# Binding an acidic patch on a sulfite reductase domain

An isoleucine surrounded by acidic side chains marks this site on the flavodoxin-like domain of the sulfite reductase [NADPH] flavoprotein alpha-component from Vibrio parahaemolyticus serotype O3:K6. Facing it is a helical minibinder of 82 residues. Every structure and binding outcome here is predicted, not measured.

Target sequence: LTIIFASQTGNAKGVAEALEQEAKAEGIAVELFDASDYKGKNLAKETHVIIVASTNGEGEAPDNAIELHEFLQSKKAPKLSNLQYGVIALGDSSYEFFCQTGKDFDTYLAKLGATSFIERIDCDVDYEAAAEEWRKNAL

Starting binder: DNEEARKFIIKTDRFLNVMAKKDLDDKDEEQLEKAKKEIKDEIRELNERLSKTTDPKERAIIRRNLKAARALLRMTLRLLFR

Here is the predicted structure of the unmutated complex.
Amino acid sequence: LTIIFASQTGNAKGVAEALEQEAKAEGIAVELFDASDYKGKNLAKETHVIIVASTNGEGEAPDNAIELHEFLQSKKAPKLSNLQYGVIALGDSSYEFFCQTGKDFDTYLAKLGATSFIERIDCDVDYEAAAEEWRKNAL
Amino acid sequence: DNEEARKFIIKTDRFLNVMAKKDLDDKDEEQLEKAKKEIKDEIRELNERLSKTTDPKERAIIRRNLKAARALLRMTLRLLFR
């Protein structure tokens, strides 16, 4: 299992860290990456990925995920037919582009041939309880 | 006029030269990779300054610079990924 977080203020990072600890407690081999440290071409070698992504106010990806976000839209992105994924999206429903970064990652991965193993959750500013329930179901 | 504004101007000039080319050579890719790293460092520095700044006027300037840096990063990436 590989977990990647796209976080501007630390909220998505905290959710990803909780998921990592929960996966370890279940005996699951897990790696955690900041999106800025993850080369997108390596997704072709992954079997299971969970992305935890927040969205900036204009619908923009967090700064640490701009490169991965651009890569997955690009012609250099690999086919991901063997990849299964899940997405935890964090947002603020007071903004027009609610959870847009998580939605984008879901769309891009699916276009590249990946299959979700769990439906994406779109969390508002009070994300902690919803994200915790999702993490339990995903594991 | 601060060092961060000068860094943006220099990166923009380098960027325009590469945008005119149809195909990248190895030198172009090296220059774009260097620009990418420099822009990422600038974004990190601007975010750090924003976290320490309380004056609304100064915060607005920093946010404007962040928006420009983010746009330049995406343009650089699109050239690298073409």
């Amino acid at each position: 299992l590989t977990i990647i977080f796209a976080s501007q203020t630390g909220n998505a990072k905290g959710v990803a860290e909780a998921l990592e600890q929960e996966a370890k407690a279940e005996g699951i081999a897990v790696e955690l990456f900041d999106a800025s440290d993850y080369k997108g071409k390596n997704l072709a070698k992954e079997t299971h990925v969970i992305i935890v992504a927040s969205t900036n106010g204009e619908g923009e990806a967090p700064d640490n995920a701009i490169e991965l976000h651009e890569f997955l839209q690009s012609k250099k992105a690999p086919k991901l037919s063997n990849l299964q994924y899940g997405v935890i999206a964090l947002g603020d429903s007071s903004y027009e582009f609610f959870c847009q970064t998580g939605k984008d990652f879901d769309t891009y991965l699916a276009k590249l041939g990946a299959t979700s193993f769990i439906e994406r959750i779109d969390c508002d500013v009070d994300y902690e309880a919803a994200a915790e329930e999702w993490r339990k179901n995903a594991l | 006029d601060n060092e961060e504004a000068r860094k943006f101007i220099i990166k923009t000039d380098r960027f325009l030269n590469v945008m005119a080319k149809k195909d990248l050579d190895d030198k172009d890719e090296e220059q774009l990779e260097k620009a990418k790293k420099e822009i990422k460092d600038e974004i990190r520095e601007l975010n750090e300054r924003l976290s320490k700044t309380t004056d609304p006027k100064e915060r607005a300037i920093i946010r404007r610079n962040l928006k420009a840096a983010r746009a330049l990063l995406r343009m650089t990436l699109r050239l690298l990924f073409r």

Binder helix 2 meets the target's Asp63 and Glu67, while helix 3 covers that isoleucine, Ile66, and extends past the target's Glu70 and Phe71. Each trial makes swaps in the incumbent, the best binder so far.

## The contacts around target Asp63 and Glu67

Q: Trial 1 swaps Lys40 to Leu, Arg70 to Lys and Leu77 to Phe. Lys40 forms a salt bridge with target Glu67, Arg70 bridges to target Asp63 and leans on Ile66, and Leu77 rests against target Ile66, Glu67 and Glu70. What follows?

A: The swaps are expected to reduce affinity sharply, and the binder can no longer be placed reliably. Leucine cannot form a salt bridge and phenylalanine may crowd the interface, but neither explanation is tested alone.

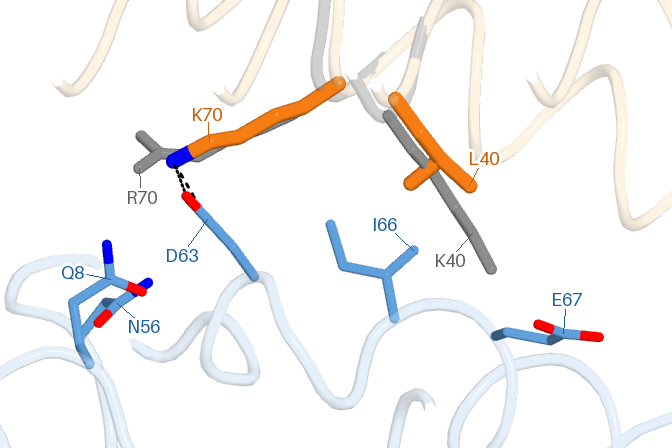
Arg70 to Lys and Lys40 to Leu, with old side chains gray, new ones orange and target residues, including Asp63, Ile66 and Glu67, blue. Each close-up shows one of several predicted models, with close polar atoms joined by dashes; the description keeps to bonds found in a majority of the models.

Q: Trial 2 swaps Lys40 to Asp, Asn47 to Tyr and Arg78 to Lys. Lys40 pairs with target Glu67, Asn47 hydrogen-bonds to target Asp63, and Arg78 lies against target Glu70 in a salt bridge. How does the design fare?

A: The predicted effect is strongly negative, with no dependable bound arrangement. Asp40 would plausibly repel target Glu67, and tyrosine may be too large for asparagine's place.

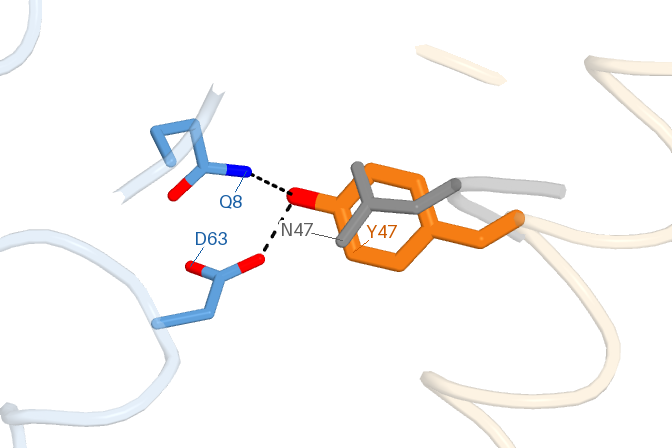
Asn47 to Tyr beside target Gln8 and Asp63.

## Along binder helices 2 and 3

Q: Trial 3 swaps Lys34 to Val and Arg63 to Gln. Neither original residue keeps contact with the target. Does affinity move?

A: It is expected to stay about the same, and the starting design remains the incumbent. The replacements also make no lasting contact, which probably explains the tolerance.

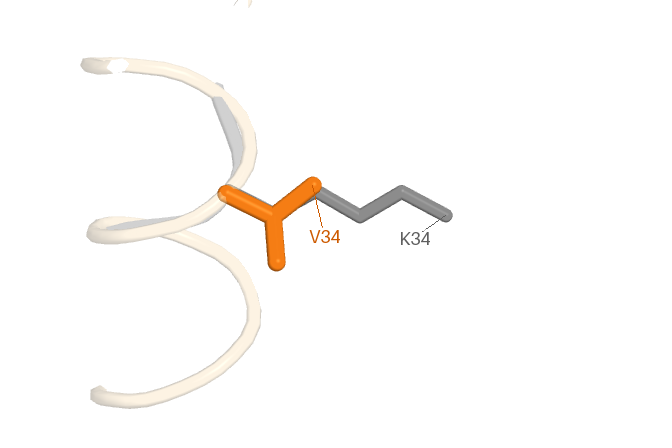
Lys34 to Val, with no target residue near enough to show.

Q: Trial 4 swaps Arg74 to Val, Leu80 to Tyr and Phe81 to Leu. Arg74 touches target Ile66, hydrogen-bonds to His69 and bridges to Glu70. Leu80 has a backbone hydrogen bond with target Lys76, and Phe81 nestles among target Glu67, Glu70, Phe71 and Ser74. What is the effect?

A: The predicted effect is negative. Val74 retains only packing against target Glu70, Leu81 misses target Glu67, and binder Arg70 leaves target Ile66. Tyr80 preserves the backbone bond, so the shorter side chains at 74 and 81 seem likelier causes.

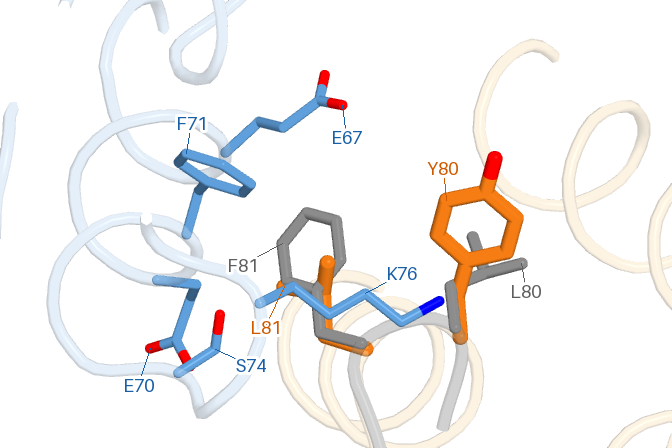
Phe81 to Leu and Leu80 to Tyr near target Glu70, Phe71, Ser74 and Lys76.

Q: Trial 5 swaps Asn47 to Glu, Arg70 to Phe and Phe81 to Tyr. Asn47 and Arg70 both engage target Asp63, while Phe81 sits against target Phe71 and its neighbors. What happens?

A: This set is expected to reduce affinity greatly, and no trustworthy complex emerges. Target Asp63 would lose a positive partner and gain a negative neighbor, a likely penalty. The contribution of Tyr81 cannot be separated.

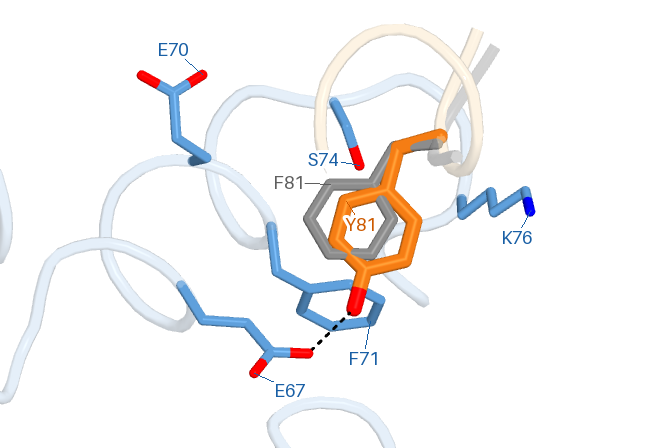
Phe81 to Tyr among target Glu67, Glu70, Phe71 and Ser74.

## The binder's supporting framework

Q: Trial 6 swaps Arg14 to Ala, Glu29 to Ile and Glu58 to Asp, one in each helix. None of these residues consistently touches the target. How does the variant compare?

A: The predicted effect is roughly neutral, and the swaps are not kept. The new residues stay off the target. Binder Arg70 loses its packing against target Ile66, suggesting that this contact is dispensable.

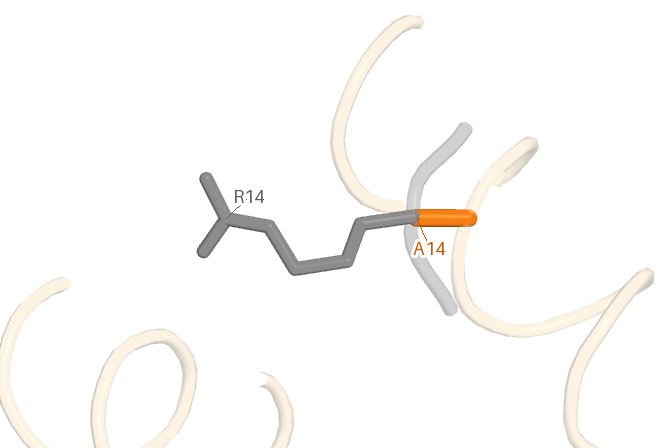
Arg14 to Ala, with no target residue in range.

## Helix 3 across target Ile66 and Glu70

Q: Trial 7 swaps Leu73 to Val and Arg78 to Tyr. Leu73 covers target Ile66, and Arg78 pairs with target Glu70. What does the prediction say?

A: The pair is expected to reduce affinity. Val73 still reaches target Ile66, but Tyr78 finds no stable partner. Binder Arg70 and Arg74 both slip off Ile66, and Arg74 loses its bond to target His69, so the cost may extend beyond the missing salt bridge.

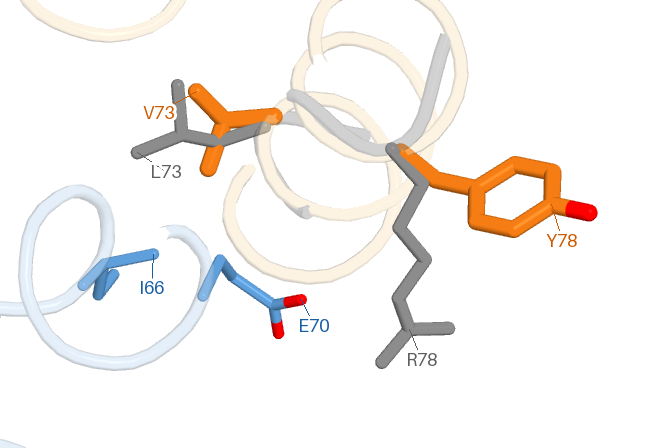
Leu73 to Val and Arg78 to Tyr with target Ile66 and Glu70.

Q: Trial 8 swaps Arg74 to Thr and Arg78 to Phe. Both arginines bridge to target Glu70, and Arg74 also meets target Ile66 and His69. What results?

A: The predicted effect is negative. Thr74 only grazes target Ile66 and Glu70, Phe78 has no lasting contact, and binder Arg70 comes off Ile66. Neutral side chains probably leave the charge on Glu70 poorly matched.

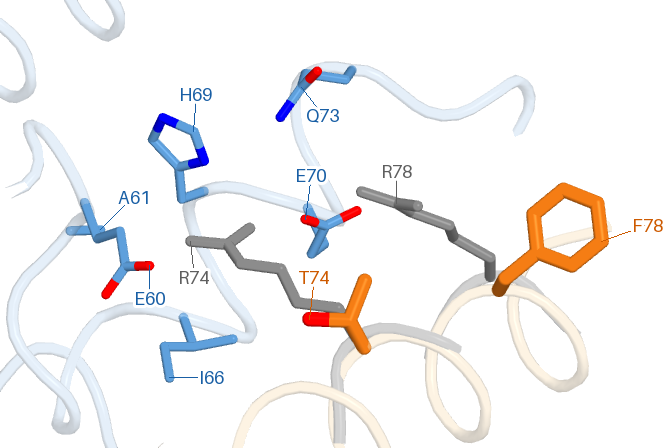
Arg74 to Thr and Arg78 to Phe near target Ile66, His69 and Glu70.

## Helix 1, its following loop and early helix 3

Q: Trial 9 swaps Asp13 to Arg in helix 1, Leu24 to Thr in a loop and Glu58 to Asp in helix 3. None has a regular target partner. What is the outcome?

A: The swaps are expected to enhance affinity greatly, and all three enter the new incumbent. The new residues have no regular partners either, so their contacts do not explain the gain. Arg13 makes the binder more positive, which might suit an acidic target, although removing positive charge elsewhere matters little in trial 3. No single swap can take the credit.

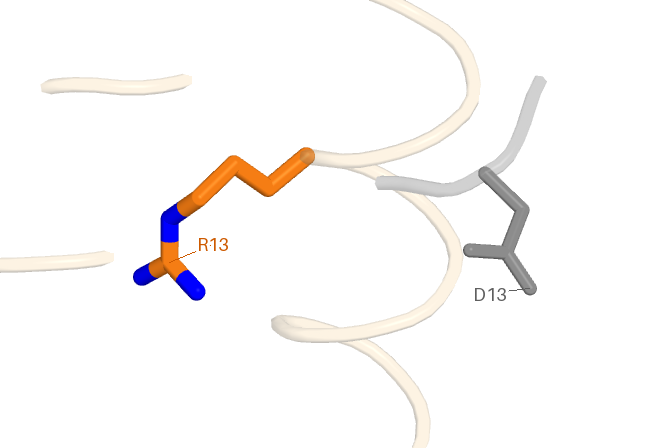
Asp13 to Arg, with the old binder overlaid on the new pose and no target residue close enough to draw.

## Around binder Arg74

Q: Trial 10 swaps Ile43 to Arg and Arg74 to Trp. Ile43 lies against target Asp63. In this incumbent, Arg74 bridges to target Glu60 and Glu70 while resting on Ile66. How does affinity respond?

A: The predicted effect is strongly negative, and the binder's placement becomes uncertain. Tryptophan cannot supply the salt bridges, and arginine may fit poorly at 43 despite the nearby acid.

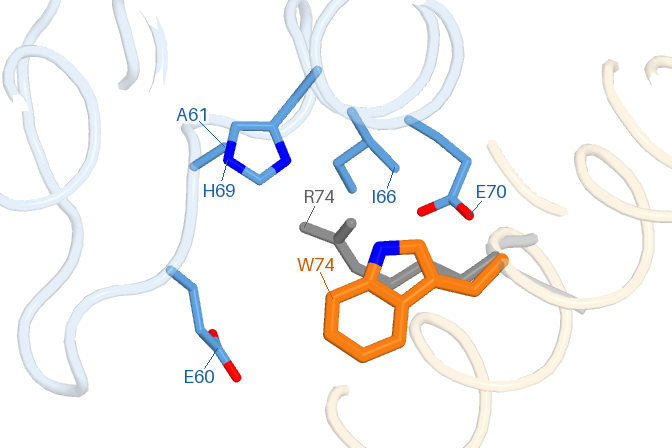
Arg74 to Trp near target Glu60, Ile66 and Glu70.

Q: Trial 11 swaps Leu73 to Val and Arg74 to Leu. Both originals touch target Ile66, and Arg74 also pairs with target Glu60 and Glu70. What changes?

A: These swaps are expected to reduce affinity substantially. Both replacements still touch target Ile66, and Leu74 also meets Glu70, but the salt bridges disappear. Packing alone seems a poor substitute for charge at 74, though Val73 may share the blame.

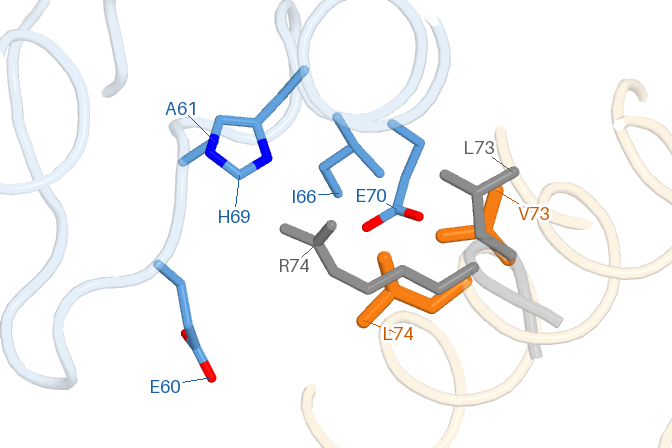
Arg74 to Leu and Leu73 to Val beside target Glu60, Ile66 and Glu70.

Q: Trial 12 swaps Leu73 to Ile, Arg74 to His and Arg78 to Met. Together, the originals cover target Ile66 and pair with target Glu60 and Glu70. Where does this leave the design?

A: The predicted effect is large and negative. Ile73 stays on target Ile66, His74 touches and hydrogen-bonds to target Glu70, and Met78 disengages. Histidine, shorter and mostly neutral, probably cannot replace arginine between the target's glutamates.

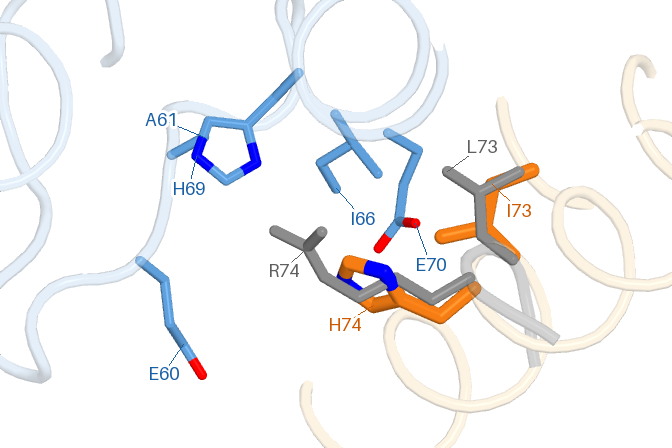
Arg74 to His and Leu73 to Ile with target Glu60, Ile66 and Glu70.

## The binder's N terminus and helical body

Q: Trial 13 swaps Asp1 to Ser at the chain's start and Met75 to Ala in helix 3. Neither maintains a target contact. What is predicted?

A: The predicted effect is positive, and both swaps join the incumbent. Ser1 and Ala75 gain no lasting contacts, leaving the cause unclear. Losing a negative charge or adding a helix-favoring alanine beside binder Arg74 could contribute.

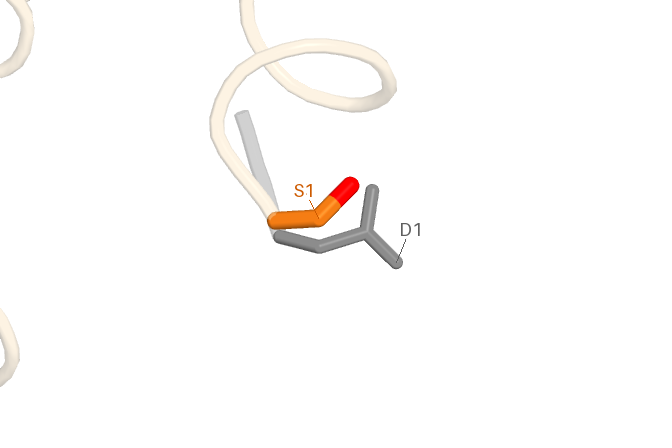
Asp1 to Ser, with no target residue nearby.

Q: Trial 14 swaps Glu30 to Ala and Gln31 to Ala in helix 2, plus Lys57 to Arg in helix 3. All lie outside the contact surface. How do they fare?

A: Expected affinity is essentially unchanged, so the incumbent stays. The replacements remain outside the interface, where they appear to be tolerated.

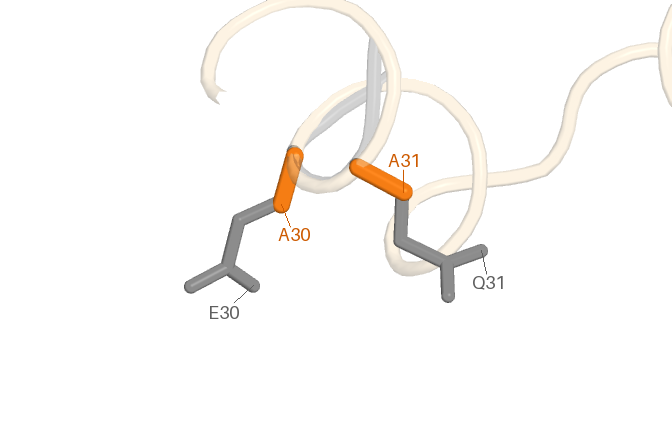
Glu30 to Ala and Gln31 to Ala, with the target too distant to show.

## The end of helix 3

Q: Trial 15 swaps Leu77 to Met and Leu80 to Arg. Leu77 sits against target Ile66, Glu67 and Glu70, and Leu80 shares a backbone hydrogen bond with target Lys76. What follows?

A: The pair is expected to reduce affinity steeply, with no reliable binding geometry. Flexible methionine may fill leucine's space less well, and Arg80 may repel target Lys76.

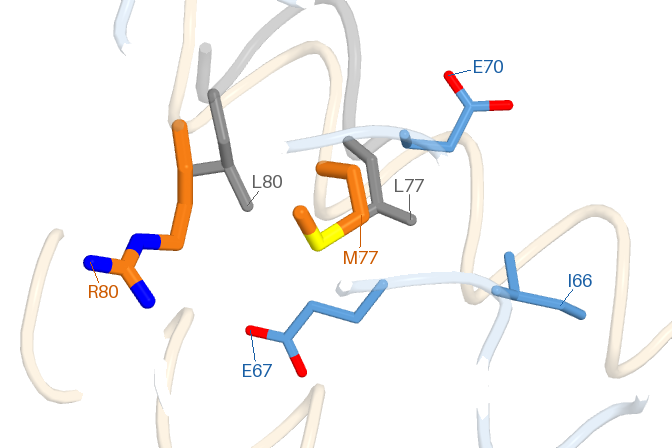
Leu77 to Met and Leu80 to Arg with target Ile66, Glu67 and Glu70.

## Binder helices 1 and 2

Q: Trial 16 swaps Arg14 to Ala and Gln31 to Ala. Neither residue holds on to the target. What is the effect?

A: The predicted effect is about neutral, and the incumbent is retained. Neither alanine engages the target, consistent with trials 6 and 14.

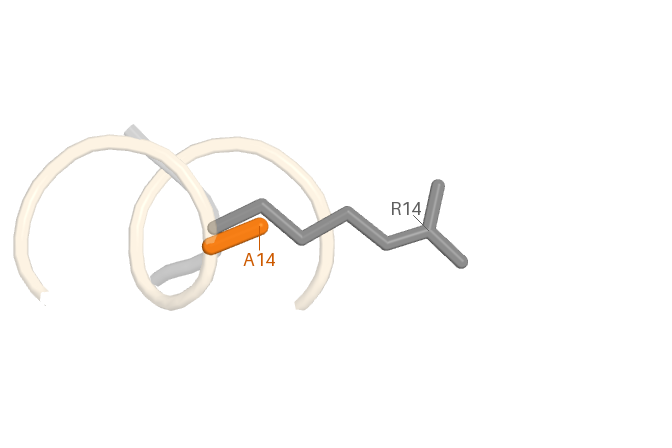
Arg14 to Ala, with no target residue close by.

## The whole interface

The best design comes from trial 13. It carries Asp1 to Ser, Asp13 to Arg, Leu24 to Thr, Glu58 to Asp and Met75 to Ala. Together these are expected to enhance affinity greatly over the start, and the interface is modelled with confidence.

Final binder: SNEEARKFIIKTRRFLNVMAKKDTDDKDEEQLEKAKKEIKDEIRELNERLSKTTDPKDRAIIRRNLKAARALLRATLRLLFR

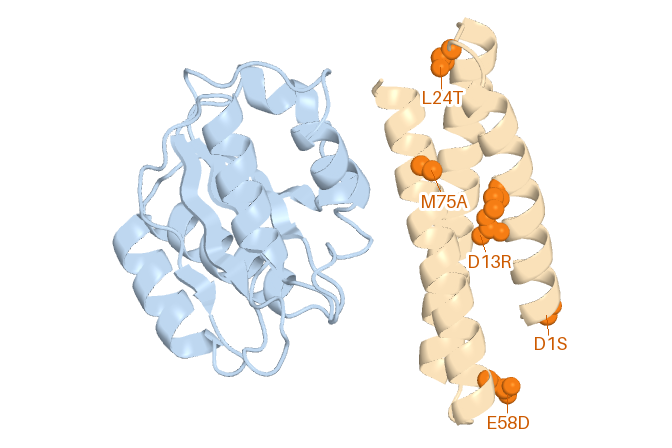
The final complex, with the target pale blue, the binder pale orange and side chains that differ from the start as orange spheres.

The predictions favor positive side chains facing the target's acids. In the final model, binder Lys36 and Lys40 pair with target Glu67, Arg70 with target Asp63, Arg74 with target Glu60, and Arg78 with target Glu70. The binder's neutral Asn47 and nonpolar Ile43 also meet Asp63.

They also favor keeping binder Leu73 and Leu77 over target Ile66, aromatic Phe81 against target Phe71, and the backbone bond between Leu80 and target Lys76. Because swaps come in groups, each position's needs remain inferences, and binder Lys36 is untested.

The models argue against neutralizing the interface arginines, placing acids opposite acids, or adding bulk within the contact surface. The predicted gains come from preserving that surface while changing residues outside it, though many such swaps make little difference.